User: An arginine on my target, lactoylglutathione lyase from Pyramidobacter, meets both a tryptophan and an aspartate of an antibody Fv.

The target is: MIKNIEKVSFFLLFHEGGWLLMYSMAHVGIRVQDLHRSLRFYVDALGGTKDKEFKMPSGSHLVFVRFADFSVELICKPGDERVPGRNHLAISVPSMEDALRRLSGCGFAAGPVGPMGDHARNCFLSGPDGEIIELCEGSL

The starting Fv is: VH: EVTLKESGPALVKPTQTLTLTCTFSGFSPTAKYPNFGWIRQPPGKALEWLANIVGDDTISYNPSLKNRLTISKDTSKNQVVLTMTNMDPVDTATYYCARYYGQYFDVWGQGTMVTVSS VL: DIQMTQSPSSLSASVGDRVTITCLASEDIYWFLAWYQQKPGKAPKLLIYAADDLQSGVPSRFSGSGSGTDYTLTISSLQPEDFATYYCQQAFALPLTFGGGTKVEIK

How should I read comparisons between its mutants?

Model: The structures are computed rather than measured, so every effect on binding is a prediction. Numbering is sequential along each chain. Your arginine is target R86, and its partners are light-chain W31 and D52. Each mutant is built on and compared with the running best, initially the starting Fv.

User: Is binding enhanced by heavy-chain K32M and V54Q with light-chain W31D?

Model: No, it is predicted to be greatly diminished. Originally, heavy-chain K32 shares a backbone hydrogen bond with target D118, heavy-chain V54 rests against target V113 and G114, and light-chain W31 covers target R86 and I132. The mutant cannot be placed reliably. Making two nonpolar contacts polar may be costly, but no replacement can be blamed individually.

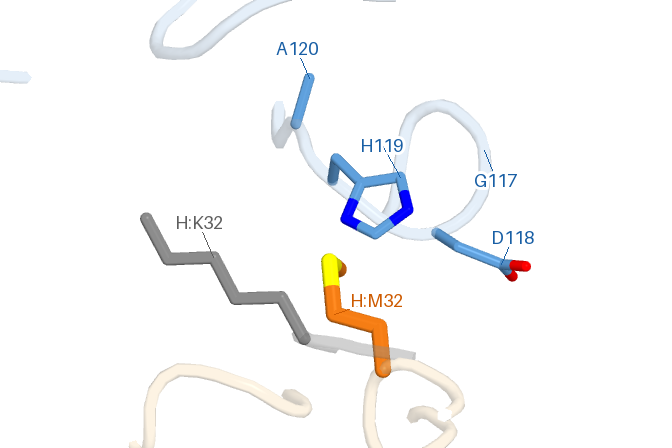
Heavy-chain K32M is shown near target G117, D118, H119 and A120, with the old side chain gray, the new one orange and the target's residues blue. Only one of the repeated predictions is pictured each time, with dashes for its possible hydrogen bonds; the text goes by what most predictions agree on, which may be fewer bonds.

User: Is heavy-chain V54L an upgrade or a downgrade?

Model: A predicted downgrade. Valine fits against target V113 and G114, whereas leucine yields no dependable binding geometry. Both are hydrophobic, so the position may prefer a compact side chain.

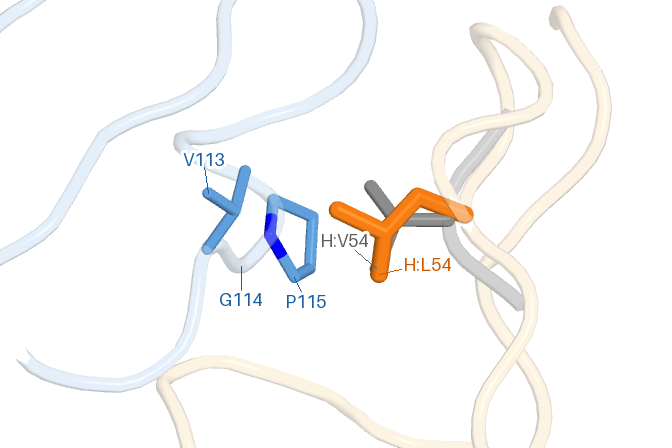
Heavy-chain V54L is overlaid on the earlier pose beside target V113, G114 and P115.

User: What's the binding verdict on light-chain F32G?

Model: Indifferent: no real change is predicted, and it is not kept. The ring lies against target F124 and I132, while glycine makes no lasting contact, and heavy-chain V54 also loses target G114. New contacts may compensate: heavy-chain Y33 hydrogen-bonds to target E137, heavy-chain Q103 meets target P112, and light-chain W31 reaches target G85.

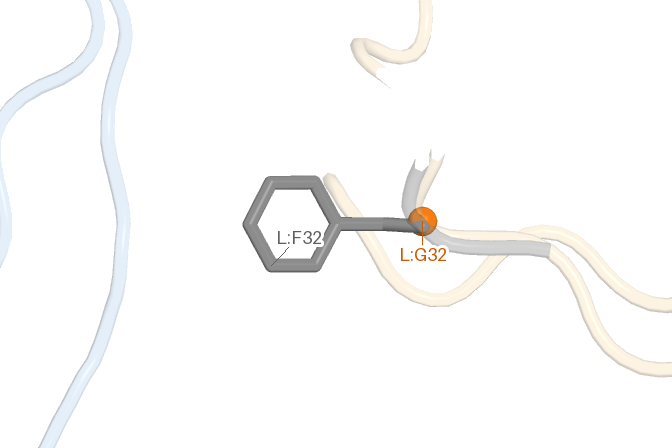
Light-chain F32G is shown with no target residue close enough to draw.

User: Would light-chain L94M hurt how this binder sticks?

Model: No, the prediction is no real effect. Leucine and methionine both lean on target P112, suggesting that either nonpolar side chain can cover the proline ring. Leucine stays.

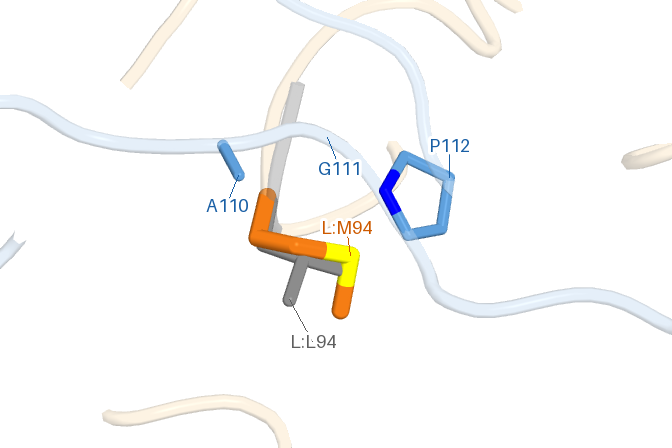
Light-chain L94M is shown beside target A110, G111 and P112.

User: Label heavy-chain Y100I as gain, loss or neutral for binding.

Model: A predicted gain, and it becomes the running best. In this third heavy-chain binding loop, tyrosine touches target G114 and P115, while isoleucine keeps only P115. Heavy-chain Q103 picks up target P112, and light-chain W31 picks up target G85. The smaller hydrophobic side chain may fit the proline better, since those same added contacts bring no net benefit with light-chain F32G.

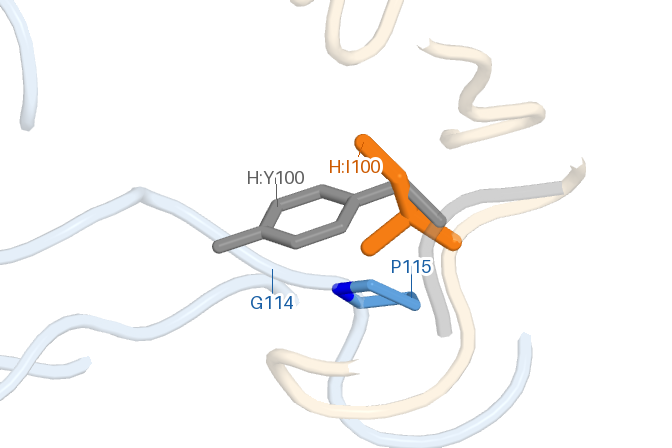
Heavy-chain Y100I is shown against target G114 and P115.

User: Is binding enhanced by heavy-chain G102H?

Model: No, predicted binding is sharply diminished. Glycine just grazes target G114 and P115, and with histidine the Fv has no reliable placement. There may be no room for a ring, or the loop may need glycine's backbone freedom.

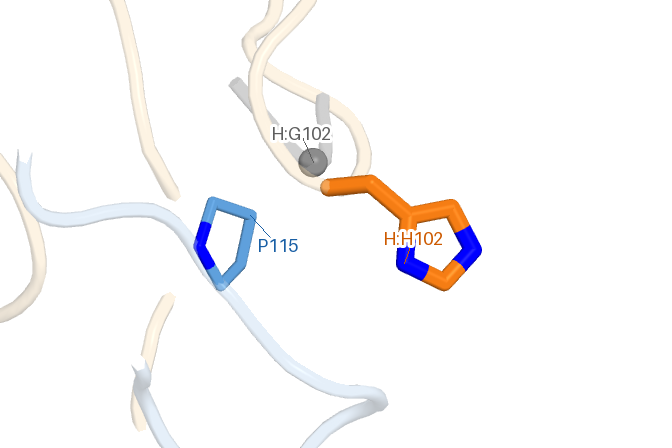
Heavy-chain G102H is shown next to target P115.

User: Are light-chain Y49N, D53R and F92L together an upgrade or a downgrade?

Model: A large predicted downgrade. In the running best, light-chain Y49, a framework residue, brushes target S58, and light-chain F92 lies on target L125 and S126. Light-chain D53 touches target S58, hydrogen-bonds to S60 and forms a salt bridge with K77. The mutant's contacts are uncertain. Arginine could repel that lysine, though the charge reversal is not tested alone.

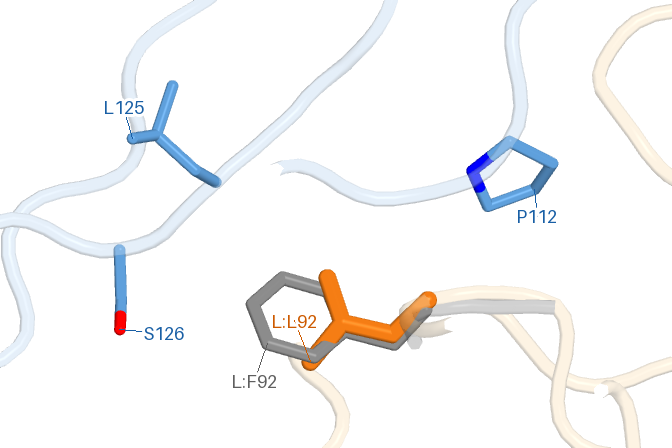
Light-chain F92L is overlaid on the earlier pose near target P112, L125 and S126.

User: What's the verdict on heavy-chain Y33F and Y101P with light-chain Y49F?

Model: Unfavorable: much weaker predicted binding, with no trustworthy pose. Beforehand, all three tyrosines make only glancing contact: heavy-chain Y33 with target D118, heavy-chain Y101 with target M56 and P115, and light-chain Y49 with target S58. Those contacts do not explain such a drop, although proline might distort its loop.

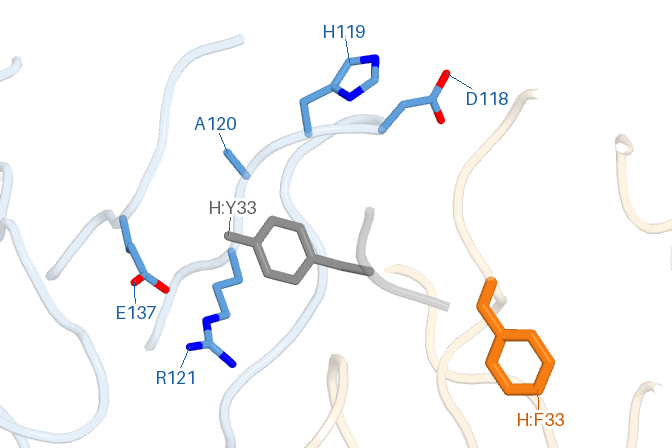
Heavy-chain Y33F is overlaid on the earlier pose near target D118, H119, A120, R121 and E137.

User: Would light-chain Y49F, D52S and D53E hurt binding?

Model: Yes, they are predicted to hurt badly. Light-chain D52 sits near the like-charged target D80, but forms salt bridges with target K77 and R86 and a backbone hydrogen bond with K77. Light-chain D53 also pairs with that lysine, while light-chain Y49 skims target S58. No convincing complex emerges for the mutant. Serine removes a charge, glutamate moves one outward and phenylalanine drops a hydroxyl, and their effects cannot be separated.

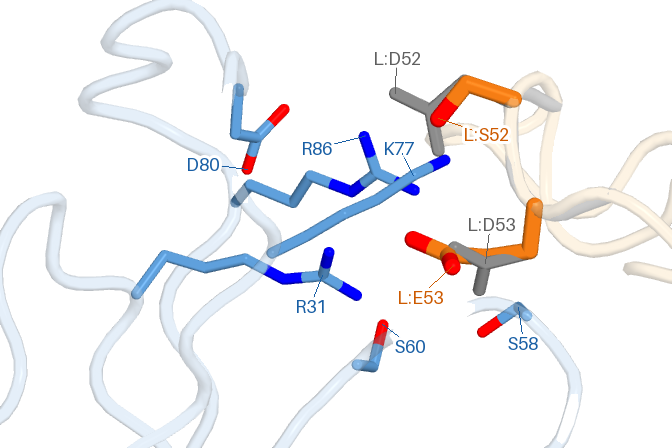
Light-chain D52S and D53E are overlaid on the earlier pose near target S58, S60, K77, D80 and R86.

User: Label light-chain F32R, Y49R and L54Y together as gain, loss or neutral.

Model: A large predicted loss. Before the replacements, light-chain F32 contacts target F124, light-chain Y49 lightly touches target S58, and light-chain L54 grazes target P57 and S58. Afterward the pose is unresolved. Two added arginines may suit a surface bearing target K77 and R86 poorly, but the bulkier tyrosine could also matter.

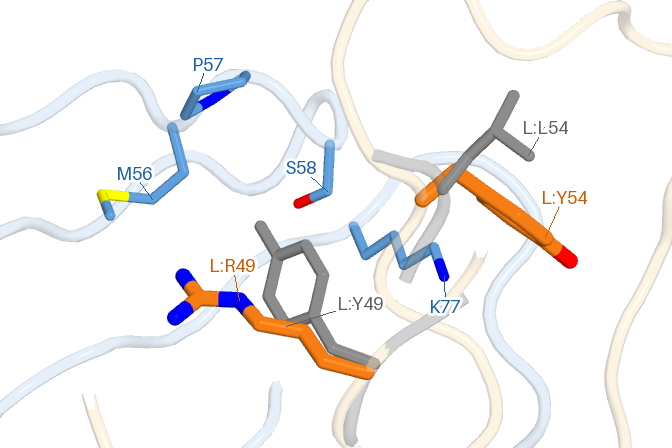
Light-chain L54Y and Y49R are overlaid on the earlier pose near target M56, P57, S58 and K77.

User: Is binding enhanced by heavy-chain T58I?

Model: Yes, it is predicted to be enhanced, and the replacement joins heavy-chain Y100I in the running best. Threonine touches target V113 and hydrogen-bonds to R121. Isoleucine gives up that bond but nestles among target M96, E97, L100, V113 and R121. Covering this largely nonpolar patch probably outweighs losing the hydroxyl. Elsewhere, light-chain F92 gains target I132, and light-chain W31 loses target G85.

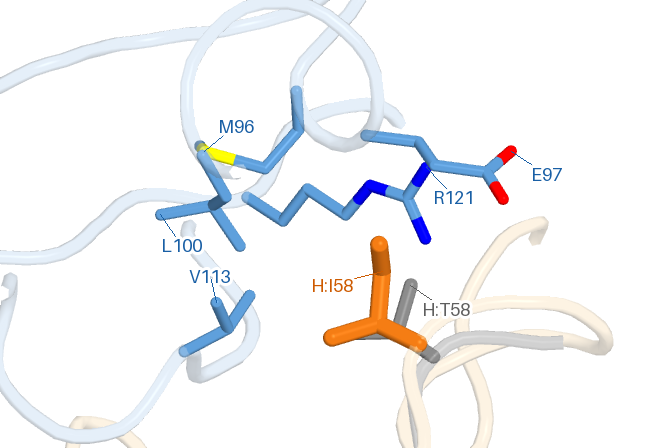
Heavy-chain T58I is shown among target M96, E97, L100, V113 and R121.

User: Are heavy-chain T30I and Y33G with light-chain W31Y an upgrade or a downgrade?

Model: A downgrade, by prediction. Heavy-chain Y33 lies along target H119, A120 and R121, and light-chain W31 against target R86 and I132, but neither successor holds a steady contact. Heavy-chain position 30 stays marginal, near target D118. Heavy-chain K32 also loses its bond to target D118, and light-chain D52 its salt bridge to target R86. Light-chain Y30, D52 and L94 gain packing with target R86, K77 and G111 respectively, apparently too little to offset the combined losses.

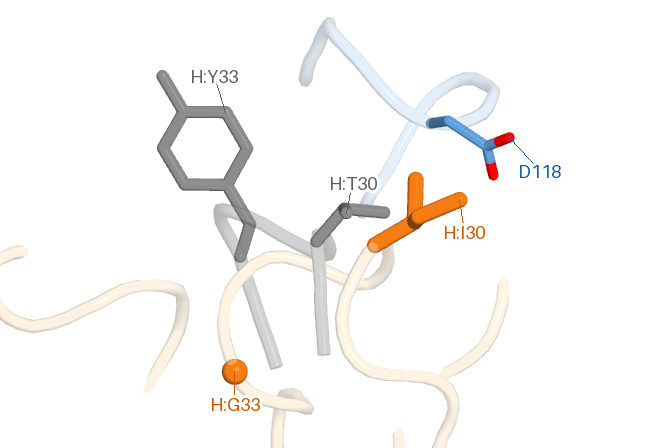
Heavy-chain Y33G and T30I are shown with target D118.

User: What's the binding verdict on light-chain Y30L?

Model: Unfavorable: weaker binding is expected. Tyrosine spans target S126 and I132, whereas leucine contacts target R86 and I132. Light-chain F92 also loses target L125 and I132, so the tyrosine may help seat its aromatic neighbor.

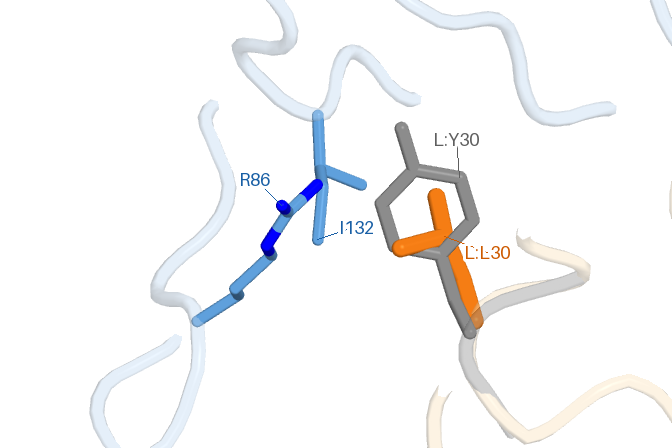
Light-chain Y30L is shown beside target R86 and I132.

User: Would heavy-chain N35G and Y101G with light-chain I29V hurt binding?

Model: No, they are predicted to help, actually, and all three enter the running best. Heavy-chain position 35 goes from resting on target P115 to grazing it, and heavy-chain position 101 loses its faint touch there. Light-chain position 29 has no steady contact either way. Meanwhile, heavy-chain S28 and T30 gain hydrogen bonds to target D118 and heavy-chain V54 gains target G114, though heavy-chain Q103 loses target P112. Less bulk may let the loops settle differently, but no single replacement earns the credit.

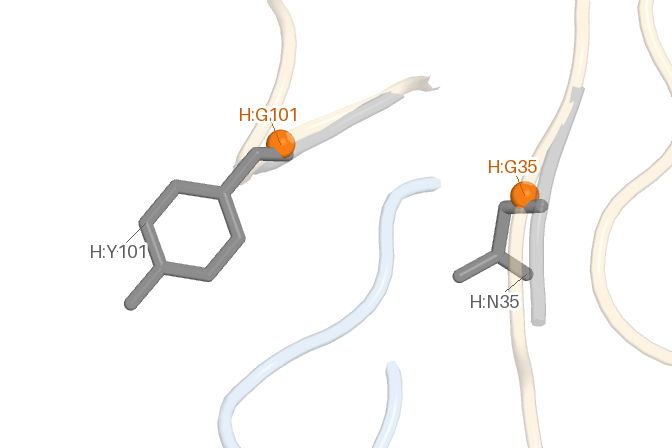
Heavy-chain N35G and Y101G are shown with no target residue near enough to draw.

User: Label heavy-chain D57E as gain, loss or neutral.

Model: Neutral in the prediction, so aspartate stays. Either acid forms a salt bridge with target R121 while sitting near the like-charged target E97, which probably leaves the balance unchanged. Heavy-chain Q103 regains target P112 without evident benefit.

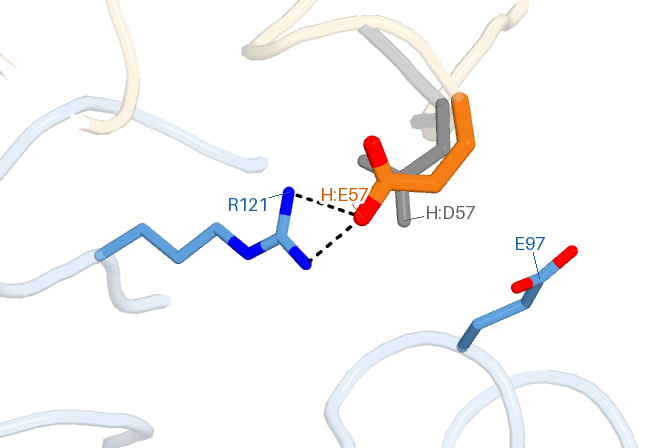
Heavy-chain D57E is shown with target E97 and R121.

User: Which design ranks best overall?

Model: The one carrying heavy-chain N35G, T58I, Y100I and Y101G with light-chain I29V. It is predicted to bind far better than the start, with a confidently modeled interface.

Its sequence is: VH: EVTLKESGPALVKPTQTLTLTCTFSGFSPTAKYPGFGWIRQPPGKALEWLANIVGDDIISYNPSLKNRLTISKDTSKNQVVLTMTNMDPVDTATYYCARIGGQYFDVWGQGTMVTVSS VL: DIQMTQSPSSLSASVGDRVTITCLASEDVYWFLAWYQQKPGKAPKLLIYAADDLQSGVPSRFSGSGSGTDYTLTISSLQPEDFATYYCQQAFALPLTFGGGTKVEIK

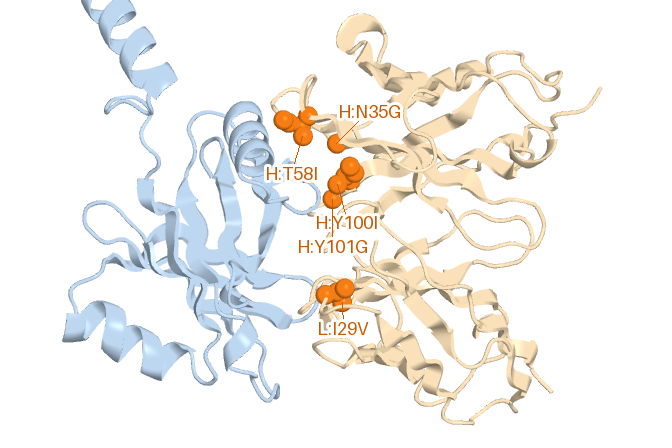
The whole final complex is shown with the target pale blue, the binder pale orange and the side chains that differ from the start as orange spheres.

User: What does this target want from a binder?

Model: On the heavy chain, the predictions favor branched hydrophobic side chains: isoleucine at 58 for target M96, L100 and V113, isoleucine at 100 for target P115, and valine at 54 for target V113 and G114. Around these, the best model has heavy-chain S28, T30 and K32 hydrogen-bonding to target D118, heavy-chain Y33 along target H119 to R121, and an acid at heavy-chain 57 facing target R121.

On the light chain, they favor keeping the aromatics Y30, W31 and F92 around target I132, and the aspartates at 52 and 53 facing target K77, R82 and R86, although only Y30 is tested alone. Light-chain 94 accepts leucine or methionine, and light-chain 32 can lose its ring.

They argue against enlarging heavy-chain V54 or G102. More tentatively, from combined replacements, they favor glycine at heavy-chain 35 and 101, and discourage proline at 101 or added positive charge on the light chain near the target's basic residues.